Client: The target is the chemotaxis protein CheX from a Deltaproteobacteria bacterium: MKDAISEVLETMFFMFVDFDGDCPGDHYSDCESFISLKNNKGRVDIAFKVREEFARMISANLLGLDELDVTQEDMEDTMKEFANMVGGNYKARFDVNNQWELGIPQFRNLTGTSGDPADAGLLFFCFGRSMGKVEWWNRAC

The starting antibody Fv, numbered sequentially along each chain, is: VH: EVQLQESGPGLVKPSQSLSLTCTVTGYSITRRYSWNWLRQLPGNKLEWMGYITFKGETSYNPSLKRRISITRDTSKNQFFLQLNSVTTEDTATYYCARTTYPGIIGLDYWGQGTSVTVSS VL: DIQMTQTTSSLSASLGDRVTISCRASQDIIYLLNWYQQKPDGTVKLLIYYSFLRFSGVPSRFSGSGSGTDYSLTISNLDQDDIATYFCQQSLQLPLTFGGGTKLEIK

The predicted pose of the binder on its target:
Amino acid sequence: MKDAISEVLETMFFMFVDFDGDCPGDHYSDCESFISLKNNKGRVDIAFKVREEFARMISANLLGLDELDVTQEDMEDTMKEFANMVGGNYKARFDVNNQWELGIPQFRNLTGTSGDPADAGLLFFCFGRSMGKVEWWNRAC
Amino acid sequence: EVQLQESGPGLVKPSQSLSLTCTVTGYSITRRYSWNWLRQLPGNKLEWMGYITFKGETSYNPSLKRRISITRDTSKNQFFLQLNSVTTEDTATYYCARTTYPGIIGLDYWGQGTSVTVSS
Amino acid sequence: DIQMTQTTSSLSASLGDRVTISCRASQDIIYLLNWYQQKPDGTVKLLIYYSFLRFSGVPSRFSGSGSGTDYSLTISNLDQDDIATYFCQQSLQLPLTFGGGTKLEIK
């Protein structure tokens, strides 16, 4: 997961992020993009939960905009593309026979405290004080 | 839906300038993205020629840099190709197309293409 | 410039077959590889971007894979509508460059 996030952010968004303990202590998220990987044996659900500042920054970098010109629609679309790229990059690292299918990303605003599942993968990432996390679940079917 | 349409003369004499228009409907060329010209030379050779961004900034293929100009008319939602000092080697099908920021997401919408022959 | 090579220039297959079209870059392009379909009438459509992402409206029988310098487009369950020439294109750096194309015919 770490390598997938780093590669996508560096190549597509021109950002070099820090992870986990190198990030600031207080973590909250303003929005989420979500994507699933599926096959007949199981499912991997992946949630990217970020501060608005992070969503705005990746949108500005992807689209060649000043941050002040970034719209809500830009941030939603960019967060969906981020989920597509990281989810697919992550999939490509283990799915040697192309047996898993990348789902369609979803976006939502977050309006409260979200609980982290006890069995989830968890990784924090940041660019300065712009913060995010990724949660992912391996679910057998 | 975003649509792009090329227009211009199909025949140009050697040493003259080739001028083409791309008319865009369904999206403003000043809102987002880059607006590209490409051509397909004989033998299926697709060549990226250059683009003009939504901000009006241009980038050109180094192979064409001294001969090419891309401009726009934002009031008509059109962008233009000018290729100077053409030779028979510029005979091709010309396309306009849209990308998100220089080639990152790909050329998602293309015009139908217009054939241009450079001949005496 | 990054050179893109499609060594197979033409390919014949039957309806319902699975085919794989290969593309090689002269350097690592880090999944920044797109696939296009050009119909006989000259119409061009984006199929795949970022090596493996299907563009909106593209049937699931089209899939992309690969990494580094080596990439592939797979078309499953071939249909009459798949008669086209397929191009790869790198988007790592300008100038954008294309492969020479692979023409698919159905017998």
């Amino acid at each position: 997961m770490k390598d997938a996030i780093s590669e996508v952010l560096e190549t597509m968004f021109f950002m070099f992020v820090d992870f986990d303990g190198d990030c600031p202590g207080d973590h909250y998220s303003d929005c989420e993009s979500f994507i699933s990987l599926k096959n007949n044996k199981g499912r991997v659900d992946i949630a990217f939960k970020v501060r608005e500042e992070f969503a705005r920054m990746i949108s500005a970098n992807l689209l060649g905009l000043d941050e002040l010109d970034v719209t809500q629609e830009d941030m939603e679309d960019t967060m969906k593309e981020f989920a597509n790229m990281v989810g697919g990059n992550y999939k490509a690292r283990f799915d040697v026979n192309n047996q898993w299918e990348l789902g369609i990303p979803q976006f939502r605003n977050l309006t409260g405290t979200s609980g982290d599942p006890a069995d989830a993968g968890l990784l924090f990432f940041c660019f300065g004080r712009s913060m995010g996390k990724v949660e992912w679940w391996n679910r057998a079917c | 839906e975003v649509q792009l349409q090329e227009s211009g003369p199909g025949l140009v004499k050697p040493s003259q300038s080739l001028s083409l228009t791309c008319t865009v409907t369904g999206y403003s060329i000043t809102r987002r993205y880059s607006w590209n010209w490409l051509r397909q030379l004989p033998g299926n050779k697709l060549e990226w020629m250059g683009y003009i961004t939504f901000k009006g900034e241009t980038s050109y293929n180094p192979s064409l840099k001294r001969r090419i100009s891309i401009t726009r008319d934002t009031s008509k939602n059109q962008f233009f190709l000018q290729l100077n000092s053409v030779t028979t080697e510029d005979t091709a099908t010309y396309y306009c197309a849209r990308t998100t920021y220089p080639g990152i997401i790909g050329l998602d919408y293309w015009g139908q293409g217009t054939s241009v022959t450079v001949s005496s | 410039d990054i050179q893109m090579t499609q060594t197979t220039s033409s390919l014949s297959a039957s309806l319902g077959d699975r085919v794989t079209i290969s593309c090689r870059a002269s350097q690592d392009i880090i999944y920044l590889l797109n696939w296009y379909q050009q119909k006989p009438d000259g119409t061009v459509k984006l199929l795949i971007y970022y090596s493996f992402l299907r563009f909106s409206g593209v049937p699931s029988r089209f899939s992309g894979s690969g990494s580094g310098t080596d990439y592939s487009l797979t078309i499953s369950n071939l249909d009459q509508d798949d008669i086209a020439t397929y191009f790869c294109q790198q988007s790592l750096q300008l100038p954008l460059t294309f492969g020479g194309g692979t023409k698919l015919e159905i017998k």

Where does it sit?

Consultant: On a mostly helical surface. The light chain faces the target's E7, T11, M12 and the stretch from E81 to A92, while the heavy chain reaches M12, F14, G64, L65 and D74. Every structure and binding effect here is computed, a judgement from the predicted interface rather than a measurement.

Client: Heavy Y101 grazes target L62, L63 and G64. Light Y50 lies against M12 and M85 and hydrogen-bonds to N89, and light F52 covers G88 and N89. Does heavy Y to E at position 101, with light Y to F at 50 and F to Y at 52, strengthen binding?

Consultant: No, predicted binding gets much weaker, with no reliable placement on the target. Losing the hydroxyl that bonds to N89 may matter, but the three substitutions can't be separated.

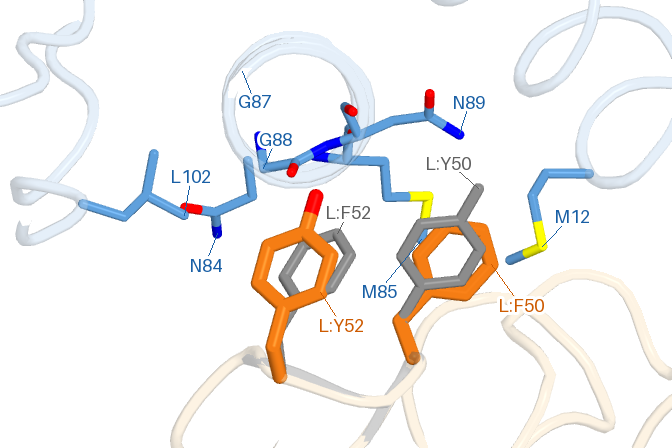
Light F to Y at 52 and Y to F at 50, overlaid on the earlier pose near target M12, M85, G88 and N89, with old side chains gray, new ones orange and target residues blue. In every panel, a dashed line is a polar contact in that particular model; the text counts only contacts that most of the models share.

Client: Light I30, in CDR-L1, rests on target E7 and T11. Does I to R at position 30 help or hurt?

Consultant: It helps in the prediction, giving the best design so far. Arginine keeps those contacts and adds salt bridges to E7 and E10, so its charge probably suits this acidic patch.

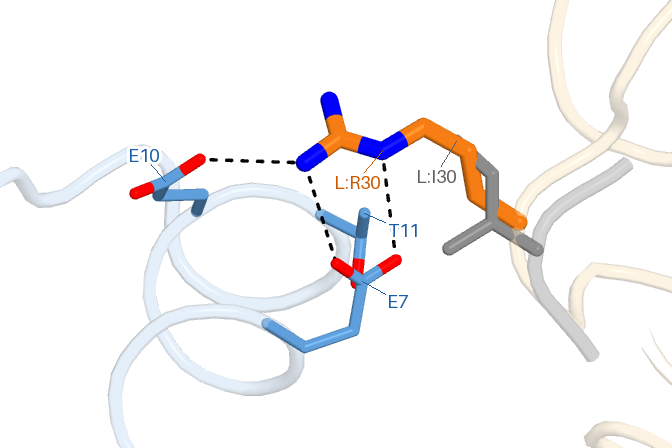
Light I to R at 30, with target E7, E10 and T11.

Client: Light Y31 touches target E7 and N89. If we make Y to E at position 31, do we lose affinity?

Consultant: Yes, predicted affinity falls sharply. The glutamate sits near E7, where like charges probably repel, and light L32 loses its contact with M12.

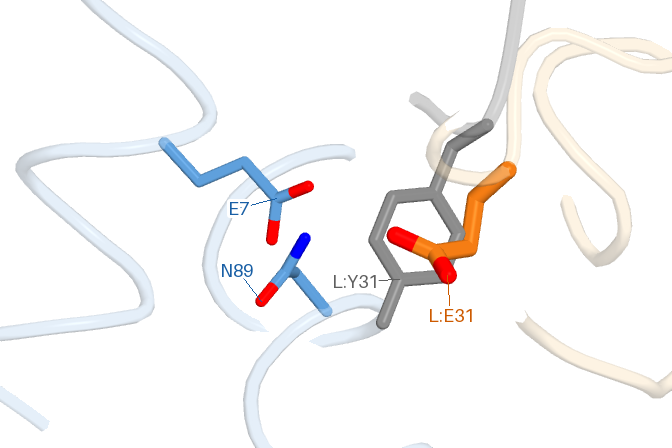
Light Y to E at 31, with target E7 and N89.

Client: Beside Y31, light L32 leans on target M12. Should light Y to F at position 31 with L to Y at 32 be considered a gain-of-binding variant?

Consultant: No, it loses a great deal of predicted binding. F31 meets E7 and A92, and Y32 hydrogen-bonds to T11, but light R30 loses its bridge to E10 and heavy I104 leaves F14. The larger ring at 32 may displace its neighbours.

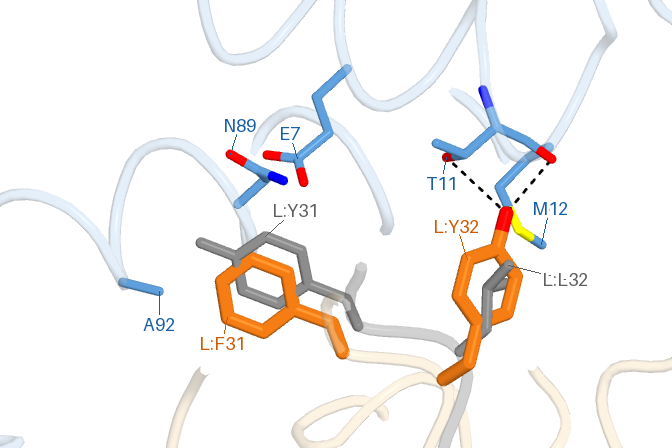
Light Y to F at 31 and L to Y at 32, with target E7, T11 and M12.

Client: Light Y49, a framework residue, lies against target E81 and hydrogen-bonds to it. Does light Y to Q at position 49, with Y to R at 31 beside E7 and N89, strengthen binding?

Consultant: No, modelled binding gets far weaker. Q49 makes no lasting contact. R31 pairs with E7, but light R30 loses that bridge, and R31 approaches the target's positive R93. Either substitution could be responsible.

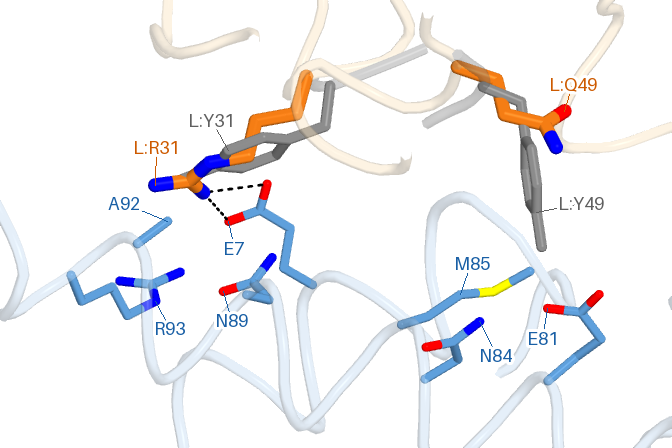
Light Y to R at 31 and Y to Q at 49, with target E7, E81 and R93.

Client: In CDR-H3, heavy P102 touches target F14, and heavy I104 touches M12 and F14. Do P to V at position 102 and I to K at 104 help or hurt?

Consultant: They help predicted binding, and both join R30 in the best design so far. The same target residues are touched, lysine presumably using its hydrocarbon stem, so the contacts don't explain the gain.

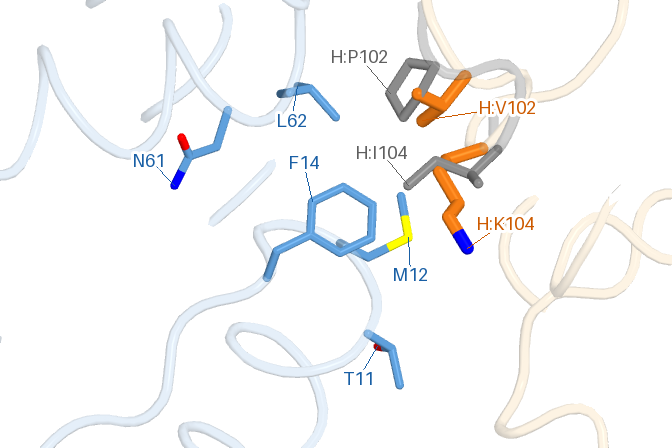
Heavy I to K at 104 and P to V at 102, with target M12 and F14.

Client: Light S51, in CDR-L2, has no regular target partner. If we make S to A at position 51, do we lose affinity?

Consultant: No, predicted affinity is kept, and the best design so far stands. Alanine makes no lasting contact either, which probably explains the tie.

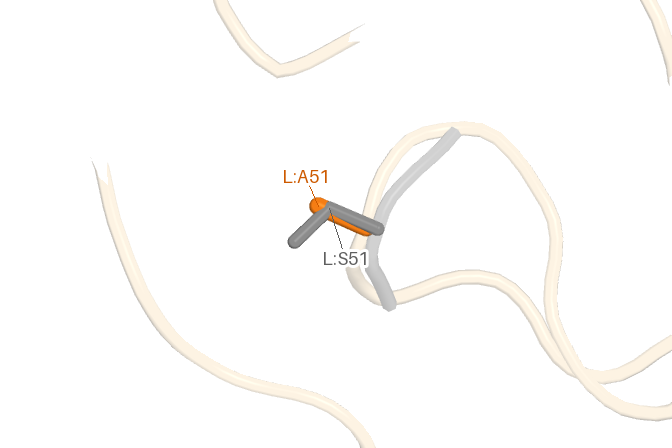
Light S to A at 51, with no target residue close enough to draw.

Client: Light R54 now only brushes target E101. Should R to L at position 54 be considered a gain-of-binding variant?

Consultant: No, it is computed to be neutral, so R54 stays. Leucine has no consistent partner, suggesting that the arginine contributes little here.

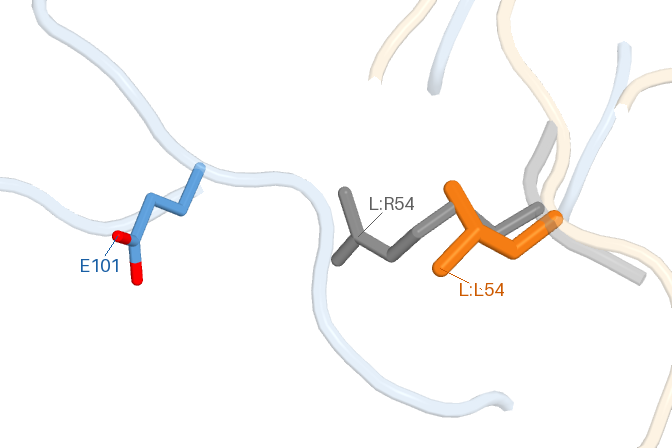
Light R to L at 54, with target E101.

Client: Heavy V102 touches target F14, light Y31 touches E7 and N89, and light L32 touches T11 and M12. Does heavy V to R at position 102, with light Y to H at 31 and L to V at 32, strengthen binding?

Consultant: Yes, it strengthens predicted binding, and all three enter the best design so far. R102 stays on F14, V32 keeps M12, H31 only skims E7, N89 and A92, and light F52 reaches L102. Smaller CDR-L1 side chains may fit more easily, though no substitution earns the credit alone.

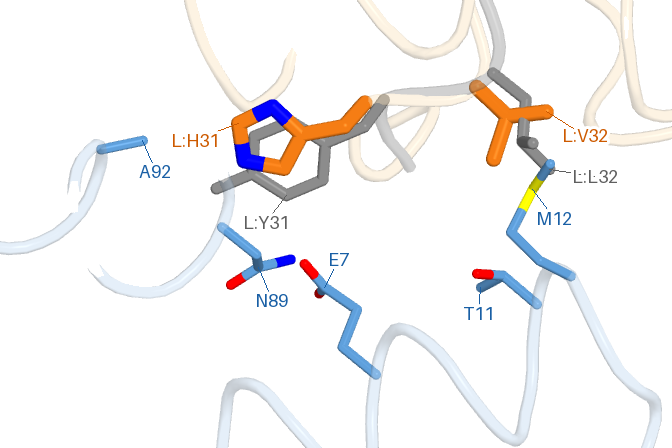
Light Y to H at 31 and L to V at 32, with target E7, M12 and N89.

Client: Heavy R102 lies on target F14, and light L53 on N84. Do heavy R to L at position 102 and light L to V at 53 help or hurt?

Consultant: Neither, by the prediction, so we keep the earlier pair. Both replacements hold the same partners, suggesting that position 102 needn't be charged.

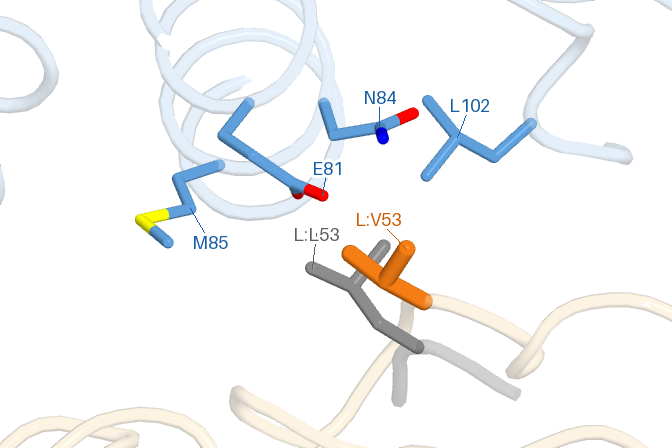
Light L to V at 53, with target N84 and M85.

Client: Heavy F54, in CDR-H2, covers target G64 and L65. If we make F to H at position 54, do we lose affinity?

Consultant: No, expected affinity holds without improving, and F54 stays. Histidine gives up L65 but hydrogen-bonds to the G64 backbone, perhaps an even trade.

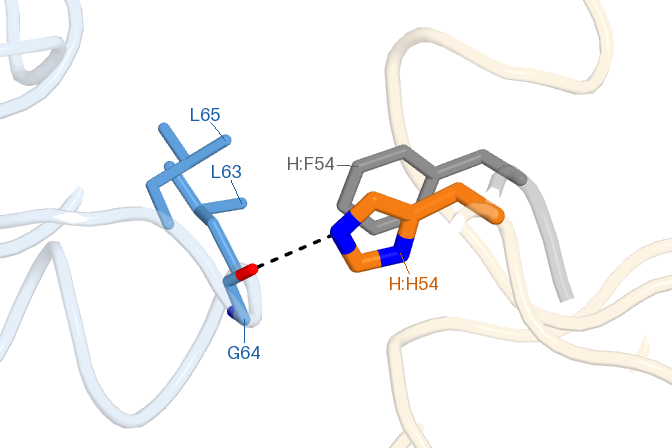
Heavy F to H at 54, with target G64 and L65.

Client: Heavy I105 nestles against target L62 and M85, and light R30 bridges to E7 and E10. Should heavy I to S at position 105 with light R to I at 30 be considered a gain-of-binding variant?

Consultant: No, predicted binding is neutral, and neither is adopted. S105 only grazes M12 and M85, while I30 touches E7 and T11 without salt bridges. The contacts don't explain the tie, but those bridges seem dispensable in this setting.

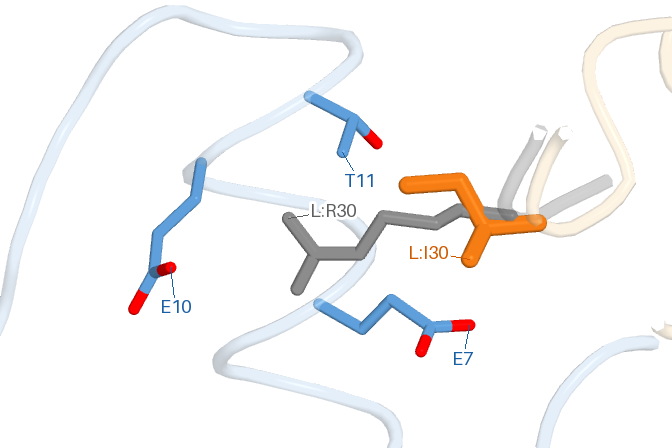
Light R to I at 30, with target E7, E10 and T11.

Client: Heavy Y101 rests on target L63 and G64, heavy I105 on L62 and M85, and light F52 on G88, N89 and L102. Does heavy Y to R at position 101 and I to T at 105, with light F to H at 52, strengthen binding?

Consultant: No, predicted binding gets weaker. R101 moves to F14 and hydrogen-bonds to the N61 backbone, H52 keeps G88 and bonds to the N84 backbone, and T105 makes only faint contact. The new bonds may not repay the lost nonpolar packing.

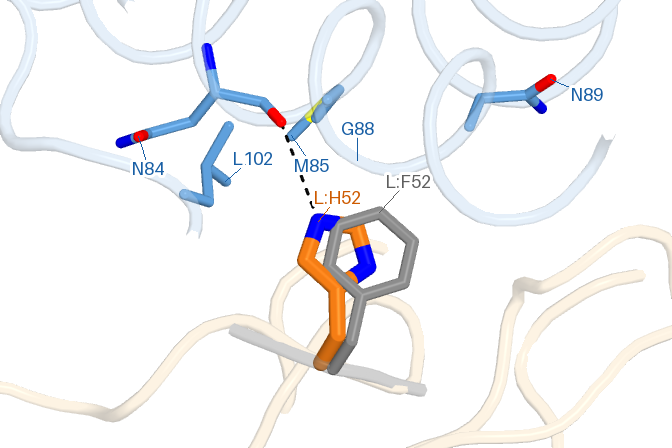
Light F to H at 52, with target N84, G88, N89 and L102.

Client: Light R30 touches target T11 and pairs with E7 and E10, while light L53 touches N84. Do R to N at position 30 and L to K at 53 help or hurt?

Consultant: They hurt predicted binding badly. N30 keeps only E7, K53 still meets N84, and the antibody shifts on the target. Since isoleucine at 30 is tolerated, lost salt bridges alone seem insufficient. Losing T11 or placing a charge at 53 may contribute.

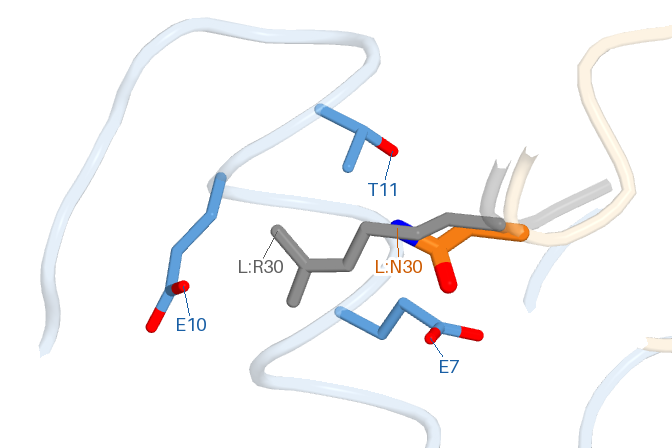
Light R to N at 30, with target E7, E10 and T11.

Client: Heavy K104 touches target M12, while heavy L107 and light L96 have no lasting target contact. If we make heavy K to I at position 104 and L to F at 107, with light L to F at 96, do we lose affinity?

Consultant: No, computed affinity is about unchanged, so none is carried forward. I104 meets M12 and L62, and neither phenylalanine engages the target. Position 104 apparently works without a charge.

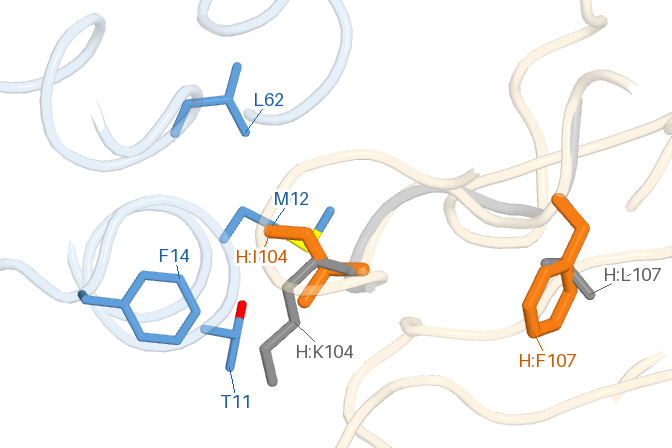
Heavy K to I at 104 and L to F at 107, with target M12, F14 and L62.

Client: Which design is best overall?

Consultant: The one with light R30, H31 and V32 and heavy R102 and K104. Its modelled interface is confident, and it is predicted to bind far better than the start: VH: EVQLQESGPGLVKPSQSLSLTCTVTGYSITRRYSWNWLRQLPGNKLEWMGYITFKGETSYNPSLKRRISITRDTSKNQFFLQLNSVTTEDTATYYCARTTYRGKIGLDYWGQGTSVTVSS VL: DIQMTQTTSSLSASLGDRVTISCRASQDIRHVLNWYQQKPDGTVKLLIYYSFLRFSGVPSRFSGSGSGTDYSLTISNLDQDDIATYFCQQSLQLPLTFGGGTKLEIK

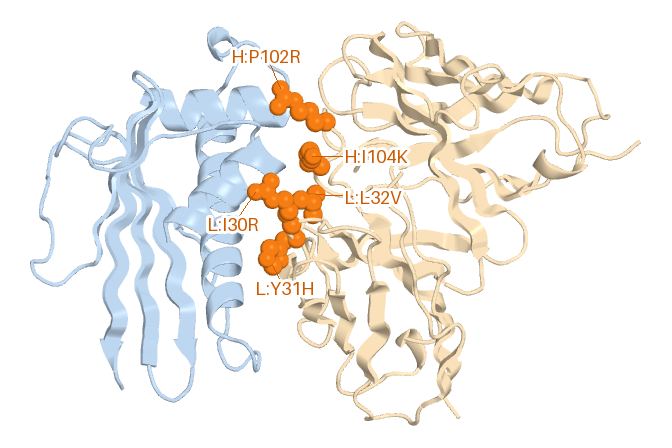
The final complex, target pale blue and binder pale orange, with side chains that differ from the start as orange spheres.

Client: What does this target want from a binder?

Consultant: The predictions favor hydrocarbon surface over the target's M12, F14 and M85. It comes from light V32 and Y50 and from heavy 102 and 104, where either an aliphatic residue or a long basic one serves. Beside target E7, E10 and T11, they favor arginine at light 30, though isoleucine can suffice, with histidine at 31.

They also favor keeping light Y49 on E81, Y50 on N89, F52 on G88, a nonpolar light 53, and heavy Y101 by L63, although these change only in combinations. Heavy 54 accepts phenylalanine or histidine. Heavy R32 on D74 and K55 on the G64 backbone are also part of the interface, but untested.

The clearest thing to avoid is glutamate at light 31, next to target E7. Tyrosine at light 32, arginine at 31, and asparagine at 30 with lysine at 53 are also suspect, each appearing in a variant with much weaker predicted binding.